# Design review of a minibinder against Helicobacter ganmani Cas1

This site on the CRISPR-associated endonuclease Cas1 of Helicobacter ganmani posed a mixed chemical problem. A strand edge offered backbone hydrogen bonds, while the neighbouring surface presented aromatic and aliphatic side chains interspersed with charged ones. Every structure and outcome described here was predicted by a model, and none was measured.

Target sequence, possibly a single domain of the protein: MFDAAFRTLFLSTPARLSLEDKHLCIVQKDKESVKIPLVDILCVMLESHQITLTNALLNAFAQYKIILFACDESHLPSGLFMPFLGQFRGFKQ

Starting binder, 85 residues: NGIRLVGPGSSEPDKRYALTYLTHAAIKVFDQIRDGDLLDDEERDQFREAADRLIDELDSYLPFFSPDDATVKLYLKAKAEYQAA

Modelled complex:
């Protein structure tokens, strides 16, 4: 019984994001880490400007088709991360 | 705590938060598809896939809001314009 693939994650305070065994691992200062299965995530909103991510996590987001938004100081989406298209475009040609 | 994982079964404040920010995010995606400098049809299809998933999520929130809600109206207008294009 699993049907949680379309959940939205908002991150509004400083955090370190990394990949751990098909989970998003979130570490905040002086708090227990939070781990969320990647299959449970539709998209992630990076509202805090003090968020770091590992490259392994970004590649996992692309693999799981997780939509990643970077937000500006008005808390509006200012950027979107998508899989690289150049490799597929070169292959198709 | 700064970590908010929201779905249609979440509290009313959290559902409001998600409806608001997902609506704005969806509009940005719709605008990129309509007006953006996309290179080819495959790139546009990938943006459409993202738009479709955002629409599915936003639609899942609608039963919990009045049809007269300002954000619901904004979303539904933007979705209709996107789907007509």
């Amino acid at each position: 019984m699993f049907d949680a693939a379309f959940r939205t994650l908002f991150l509004s305070t400083p955090a370190r994001l990394s990949l751990e065994d098909k989970h998003l691992c979130i570490v905040q200062k002086d708090k227990e880490s939070v781990k969320i299965p990647l299959v449970d995530i539709l998209c992630v909103m990076l509202e805090s400007h003090q968020i770091t991510l590992t490259n392994a996590l970004l590649n996992a987001f692309a693999q799981y088709k997780i939509i990643l938004f970077a937000c500006d100081e008005s808390h509006l989406p200012s950027g979107l991360f998508m899989p690289f298209l150049g490799q597929f475009r070169g292959f198709k040609q | 705590n700064g970590i908010r994982l929201v779905g249609p079964g979440s509290s009313e404040p959290d559902k409001r938060y998600a409806l608001t920010y997902l609506t704005h995010a969806a509009i940005k995606v719709f605008d990129q598809i309509r007006d953006g400098d996309l290179l080819d049809d495959e790139e546009r299809d990938q943006f459409r896939e993202a738009a479709d998933r955002l629409i599915d999520e936003l639609d899942s929130y609608l039963p919990f809001f009045s049809p007269d809600d300002a954000t619901v109206k904004l979303y539904l207008k933007a979705k209709a314009e996107y789907q007509a294009a």

The binder's strand paired with target T8 and F10. Its first helix lay across target F10, E47 and F69, and its second ran past target L85, M82, I67 and L42. At each step, a script made substitutions in the parent, meaning the best design so far.

Step 1. The Y17H and F47L variant was predicted to bind about as well as the parent, which was kept. In the first helix, histidine preserved tyrosine's contact with target F10 and its hydrogen bond to target E47, suggesting that the smaller ring sufficed. Binder L47 lost the phenylalanine's contact with target M82 and only grazed target L80.

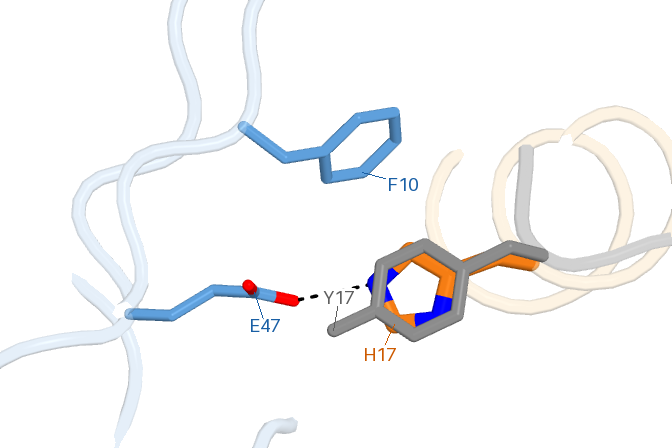
Y17H is shown with target F10 and E47, with the old side chain in gray, the new one in orange and target residues in blue. Here and below, any dashes link polar atoms that lie close in one sampled model; only those that persist from model to model count as bonds in the text.

Step 2. The L39A and E42S variant showed essentially unchanged predicted binding and was set aside. Neither original side chain touched the target consistently, and the new serine only brushed target L85. Binder L22, E43 and A50 lost packing contacts at no evident cost.

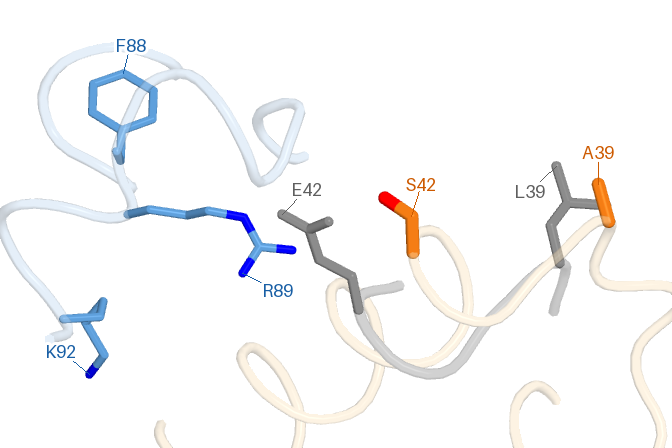
E42S and L39A are shown with target F88, R89 and K92.

Step 3. In a word, the prediction for A25Q was worse, so alanine stayed. That small first-helix residue rested against target F69. Glutamine also reached target M45 and P77, but binder R4, L22 and H24 lost packing. The longer, polar side chain probably fitted poorly in this nonpolar spot and disturbed the surrounding interface.

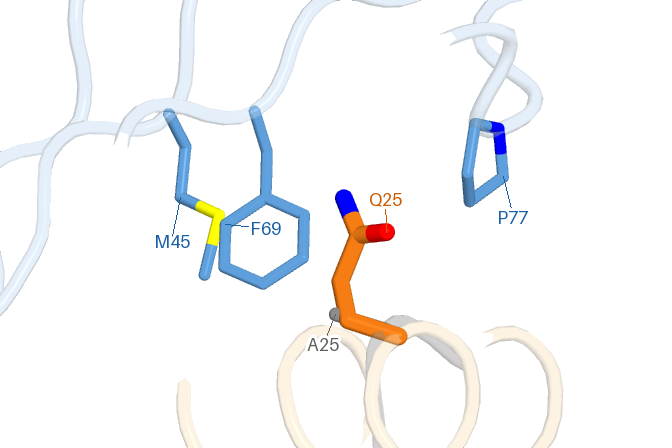
A25Q is shown with target M45, F69 and P77.

Step 4. With N1P and L5M, modelled binding was about the same, and the parent stood. Proline kept backbone hydrogen bonds to target Q28 and K31, though not T13. In the binder's strand, methionine still lay against target R7 and L9 and traded target I36 for D40 and I41, apparently an adequate hydrophobic replacement for leucine.

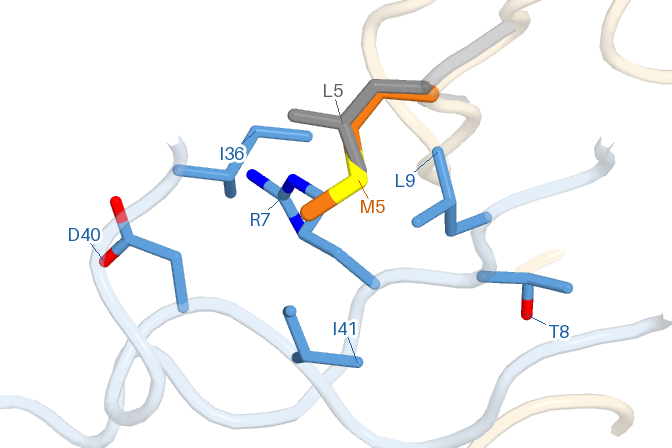
L5M is shown with target R7, L9, I36, D40 and I41.

Step 5. As a variant of the parent, E43G was a comparable binder in the model and was not adopted. Glycine removed this second-helix residue's salt bridge to target R89 and its contact with target L85. The salt bridge between binder E49 and target K65 also disappeared. These ion pairs may have added little, as is common where water competes for the charges.

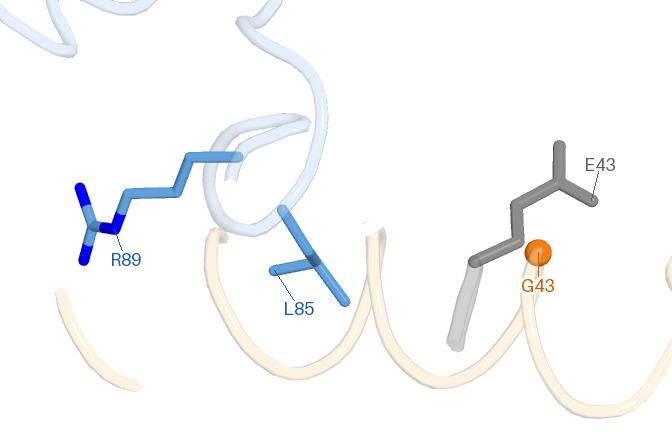
E43G is shown with target L85 and R89.

Step 6. The Y21Q variant showed improved predicted binding and became the parent. Tyrosine, in the first helix, had leaned against target F10 and H75. Glutamine kept the F10 contact and formed hydrogen bonds to target E47 and the H75 backbone. Its amide plausibly satisfied polar groups that the bulky ring had not engaged.

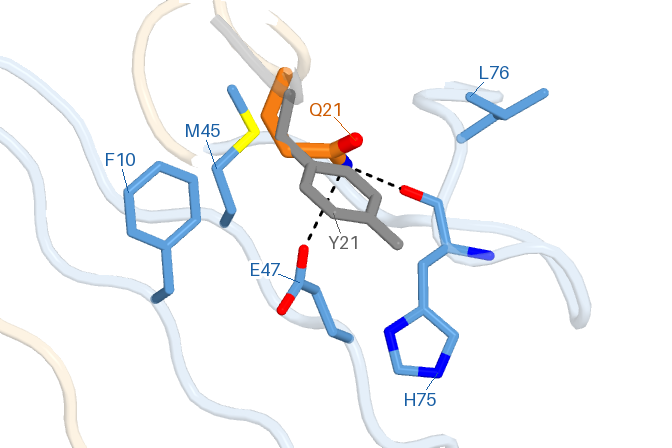
Y21Q is shown with target F10, M45, E47, H75 and L76.

Step 7. The computed verdict on G7D with A50V was better, and both were carried forward. In the loop after the binder's strand, aspartate formed a salt bridge with target R7, which glycine had scarcely reached. In the second helix, valine turned a marginal contact with target I67 into packing against I67 and M82. Either change could have supplied the gain.

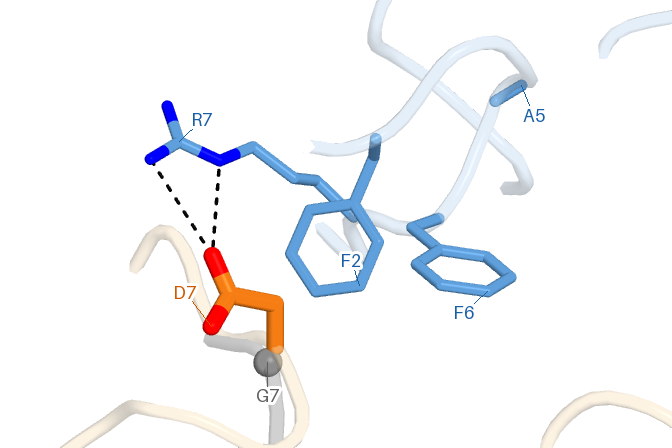
G7D is shown with target F2, A5, F6 and R7.

Step 8. With V6Y and L54M, predicted binding was far worse, and the pair was dropped. Tyrosine kept valine's backbone pairing with target T8 and contact with F10, while binder position 54 shifted from target I67 to F69. Binder N1 lost its hydrogen bond to target Q28, and binder R53 left target L42. Crowding was possible, but the contacts did not explain so large a loss or single out either substitution.

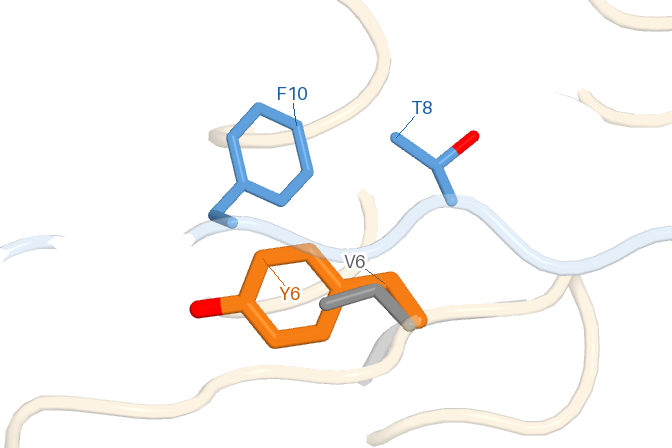
V6Y is shown with target T8 and F10.

Step 9. The E42L and A70P variant was expected to be about as effective a binder as the parent, which remained in place. The new leucine kept glutamate's contact with target R89 and added target K92, charged partners that presumably offered little hydrophobic reward. Binder position 70, in the third helix, made no lasting target contact in either form.

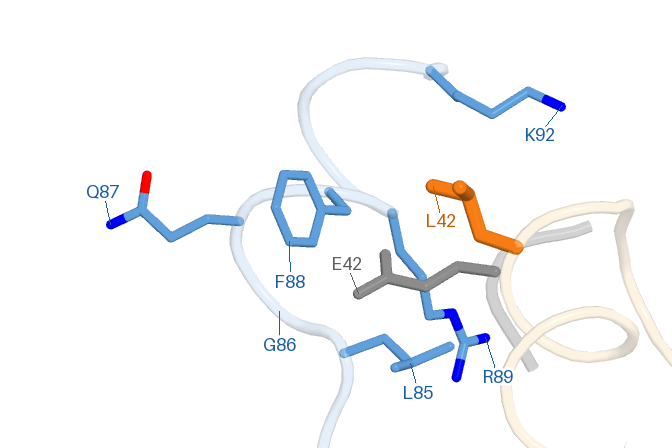
E42L is shown with target L85, F88, R89 and K92.

Step 10. The I3F and L5K variant showed sharply reduced predicted binding and was discarded. In the binder's strand, phenylalanine kept target L11 and V34 and gained L9, but lost I26 and Q28. Lysine gave up leucine's contact with target L9 and placed a positive charge beside target R7. Charge repulsion and a poorly fitting ring were both plausible causes, and this step could not separate them.

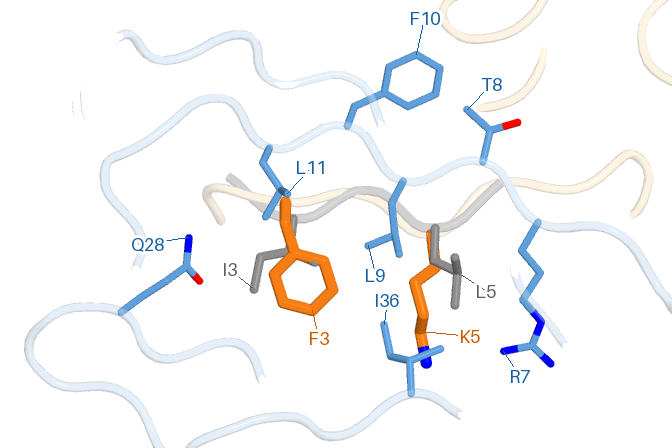
I3F and L5K are shown with target R7, L9, L11, Q28 and I36.

Step 11. In a word, Q21H was predicted to be neutral, and glutamine was retained. Histidine kept the contact with target F10 and the hydrogen bond to E47, while losing target M45 and the bond to the H75 backbone. Both glutamine and histidine bonded to target E47 where tyrosine had not, which pointed to that bond as the useful feature.

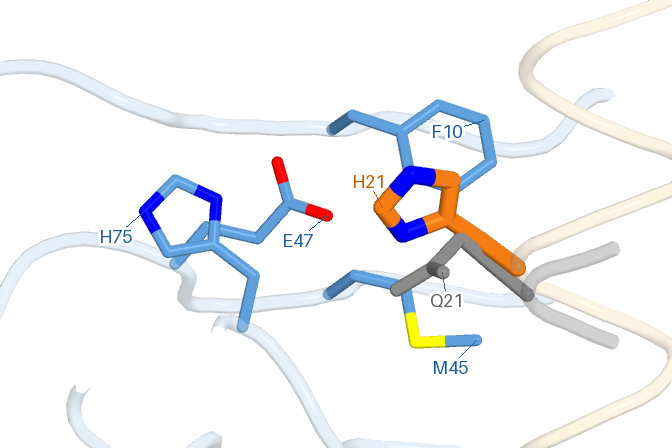
Q21H is shown with target F10, M45, E47 and H75.

Step 12. With D7T, the design bound worse in the model, so aspartate stayed. Threonine touched target F6 as well as R7 but could not form the salt bridge. Because this substitution came alone, it suggested that a negative charge here was worth more than extra surface contact.

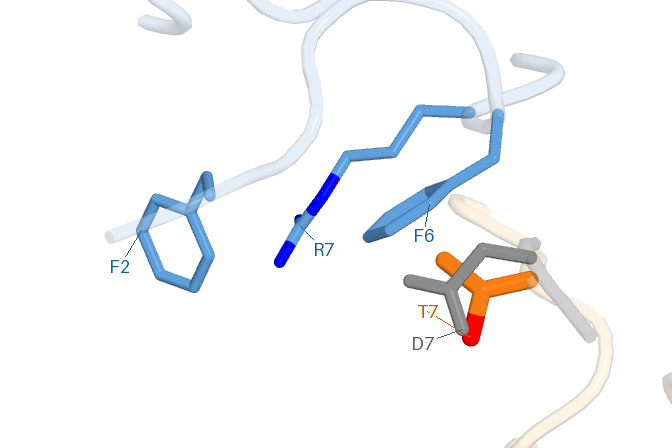
D7T is shown with target F2, F6 and R7.

Step 13. The Y17H and Q46F variant was a stronger predicted binder than the parent and replaced it. Histidine again held target F10 and E47. In the second helix, glutamine had touched target M82 and L85 and hydrogen-bonded to the P83 backbone. Phenylalanine gave up that bond and settled among target L80, M82, P83, L85, F88 and F91. Filling this hydrophobic patch was the likelier explanation, since Y17H had been part of a neutral pair in step 1, but neither substitution was tested alone.

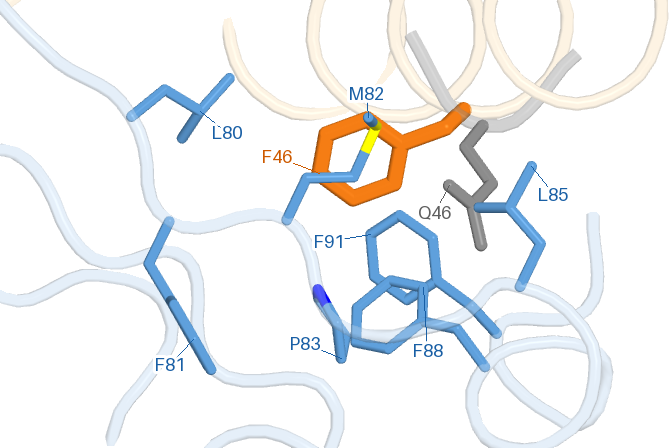
Q46F is shown with target L80, M82, P83, L85, F88 and F91.

Step 14. The A25P and R53L variant showed greatly reduced computed binding and was rejected. Leucine still touched target L42 but lost arginine's contacts with target I67 and F91 and its hydrogen bond to the K65 backbone. Proline added target M45 to alanine's contacts, yet may have distorted the first helix, since binder Q21 lost target M45 and H75 and binder V29 lost target F69. Either substitution, or both, could have been responsible.

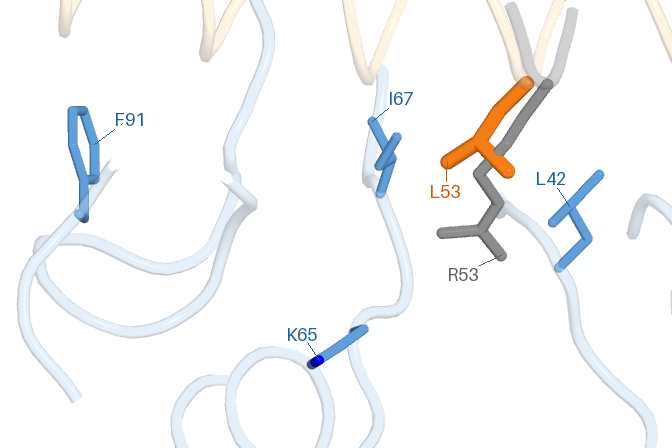
R53L is shown with target L42, K65, I67 and F91.

Step 15. The modelled verdict on V29E was worse, and valine was kept. This first-helix residue had sat against target F69, whereas glutamate lost that contact and only skimmed target L80. Binder F46 and F47 also came away from L80. A carboxylate was probably too costly to strip of water on this hydrophobic surface.

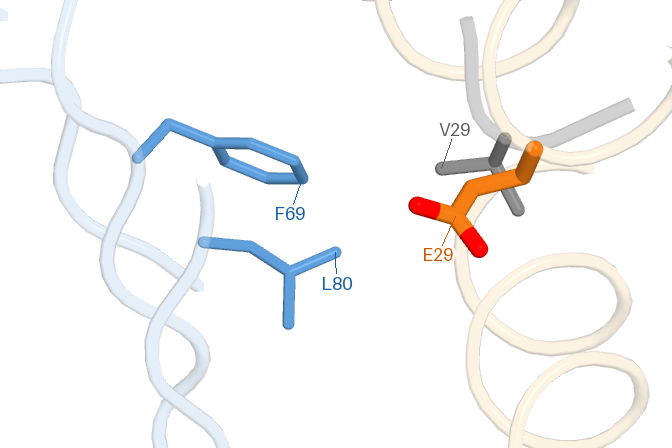
V29E is shown with target F69 and L80.

Step 16. With N1R, predicted binding stayed about the same, and the parent was unchanged. Arginine made the same hydrogen bonds to target Q28 and K31 as asparagine. These came from the binder's backbone, which would explain why its terminus also tolerated proline.

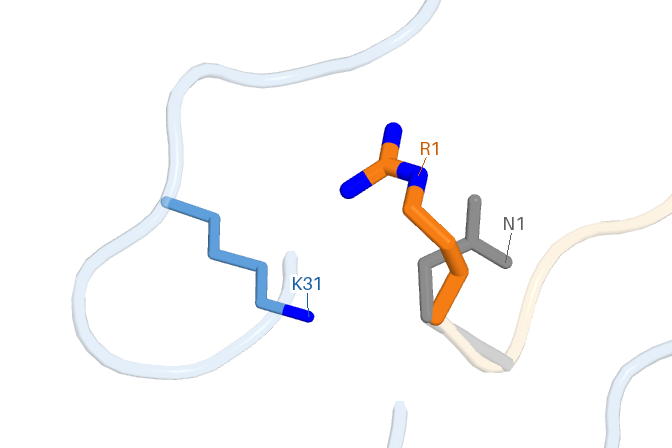
N1R is shown with target K31.

Step 17. As a variant of the parent, F47M was computed to be a similarly effective binder and was not taken forward. Methionine kept the second helix's contact with target L80 and added M82, while binder F46 lost target F88. Together with the leucine in step 1, this suggested that binder position 47 did not need an aromatic ring.

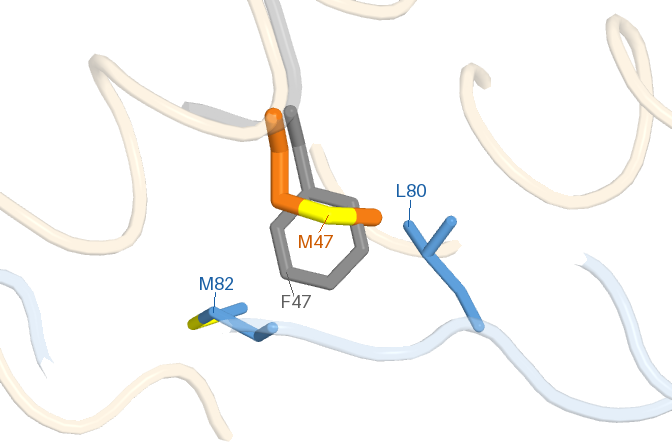
F47M is shown with target L80 and M82.

Step 18. The V6T variant showed essentially unchanged predicted binding, and valine remained. Threonine preserved the backbone pairing with target T8 and the contact with F10. It shares valine's size and strand-favoring branched shape, which probably accounted for the tolerance.

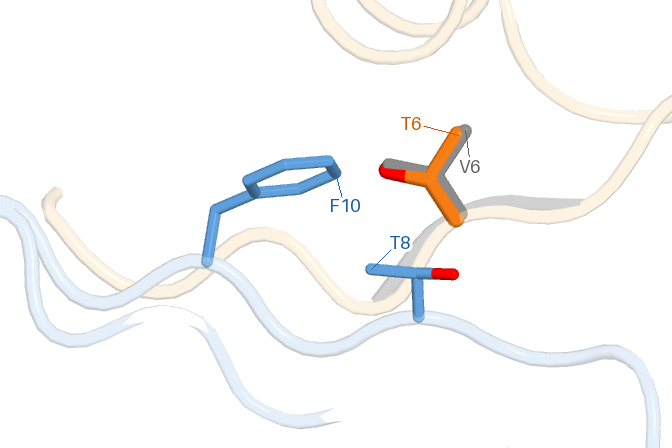
V6T is shown with target T8 and F10.

The best design overall came from step 13 and carried G7D, Y17H, Y21Q, Q46F and A50V. It was predicted to bind far better than the starting design, and its interface was modelled with confidence.

Final binder: NGIRLVDPGSSEPDKRHALTQLTHAAIKVFDQIRDGDLLDDEERDFFREVADRLIDELDSYLPFFSPDDATVKLYLKAKAEYQAA

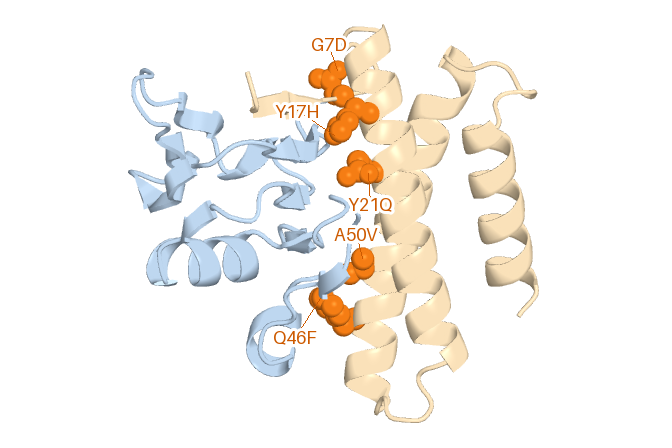
The final complex is shown with the target in pale blue, the binder in pale orange and the side chains that differ from the start as orange spheres.

Along the target's strand edge, the predictions favored backbone pairing through binder positions 2, 4 and 6, with isoleucine at 3, leucine or methionine at 5, and a small branched residue at 6. Just beyond the strand, they favored aspartate at binder position 7, facing target R7.

In the binder's first helix, they favored hydrogen-bond donors for target E47: tyrosine or histidine at 17, and glutamine or histidine at 21. Over target F69, compact nonpolar residues at binder positions 25 and 29 did best. The favored second helix had phenylalanine at 46 in the patch spanning target L80 to F91, a hydrophobic residue at 47, valine at 50, arginine at 53 and leucine at 54, although the evidence for 46, 50, 53 and 54 came only from paired substitutions. Binder positions 1, 39, 42, 43 and 70 tolerated the replacements tried.

The predictions argued against glutamine at binder position 25, glutamate at 29 and loss of the charge at 7. The largest predicted losses came from V6Y with L54M, I3F with L5K, and A25P with R53L. By inference, the features to avoid were bulky rings in the binder's strand, positive charge near target R7, proline within the first helix and removal of the arginine that reached the backbone of target K65.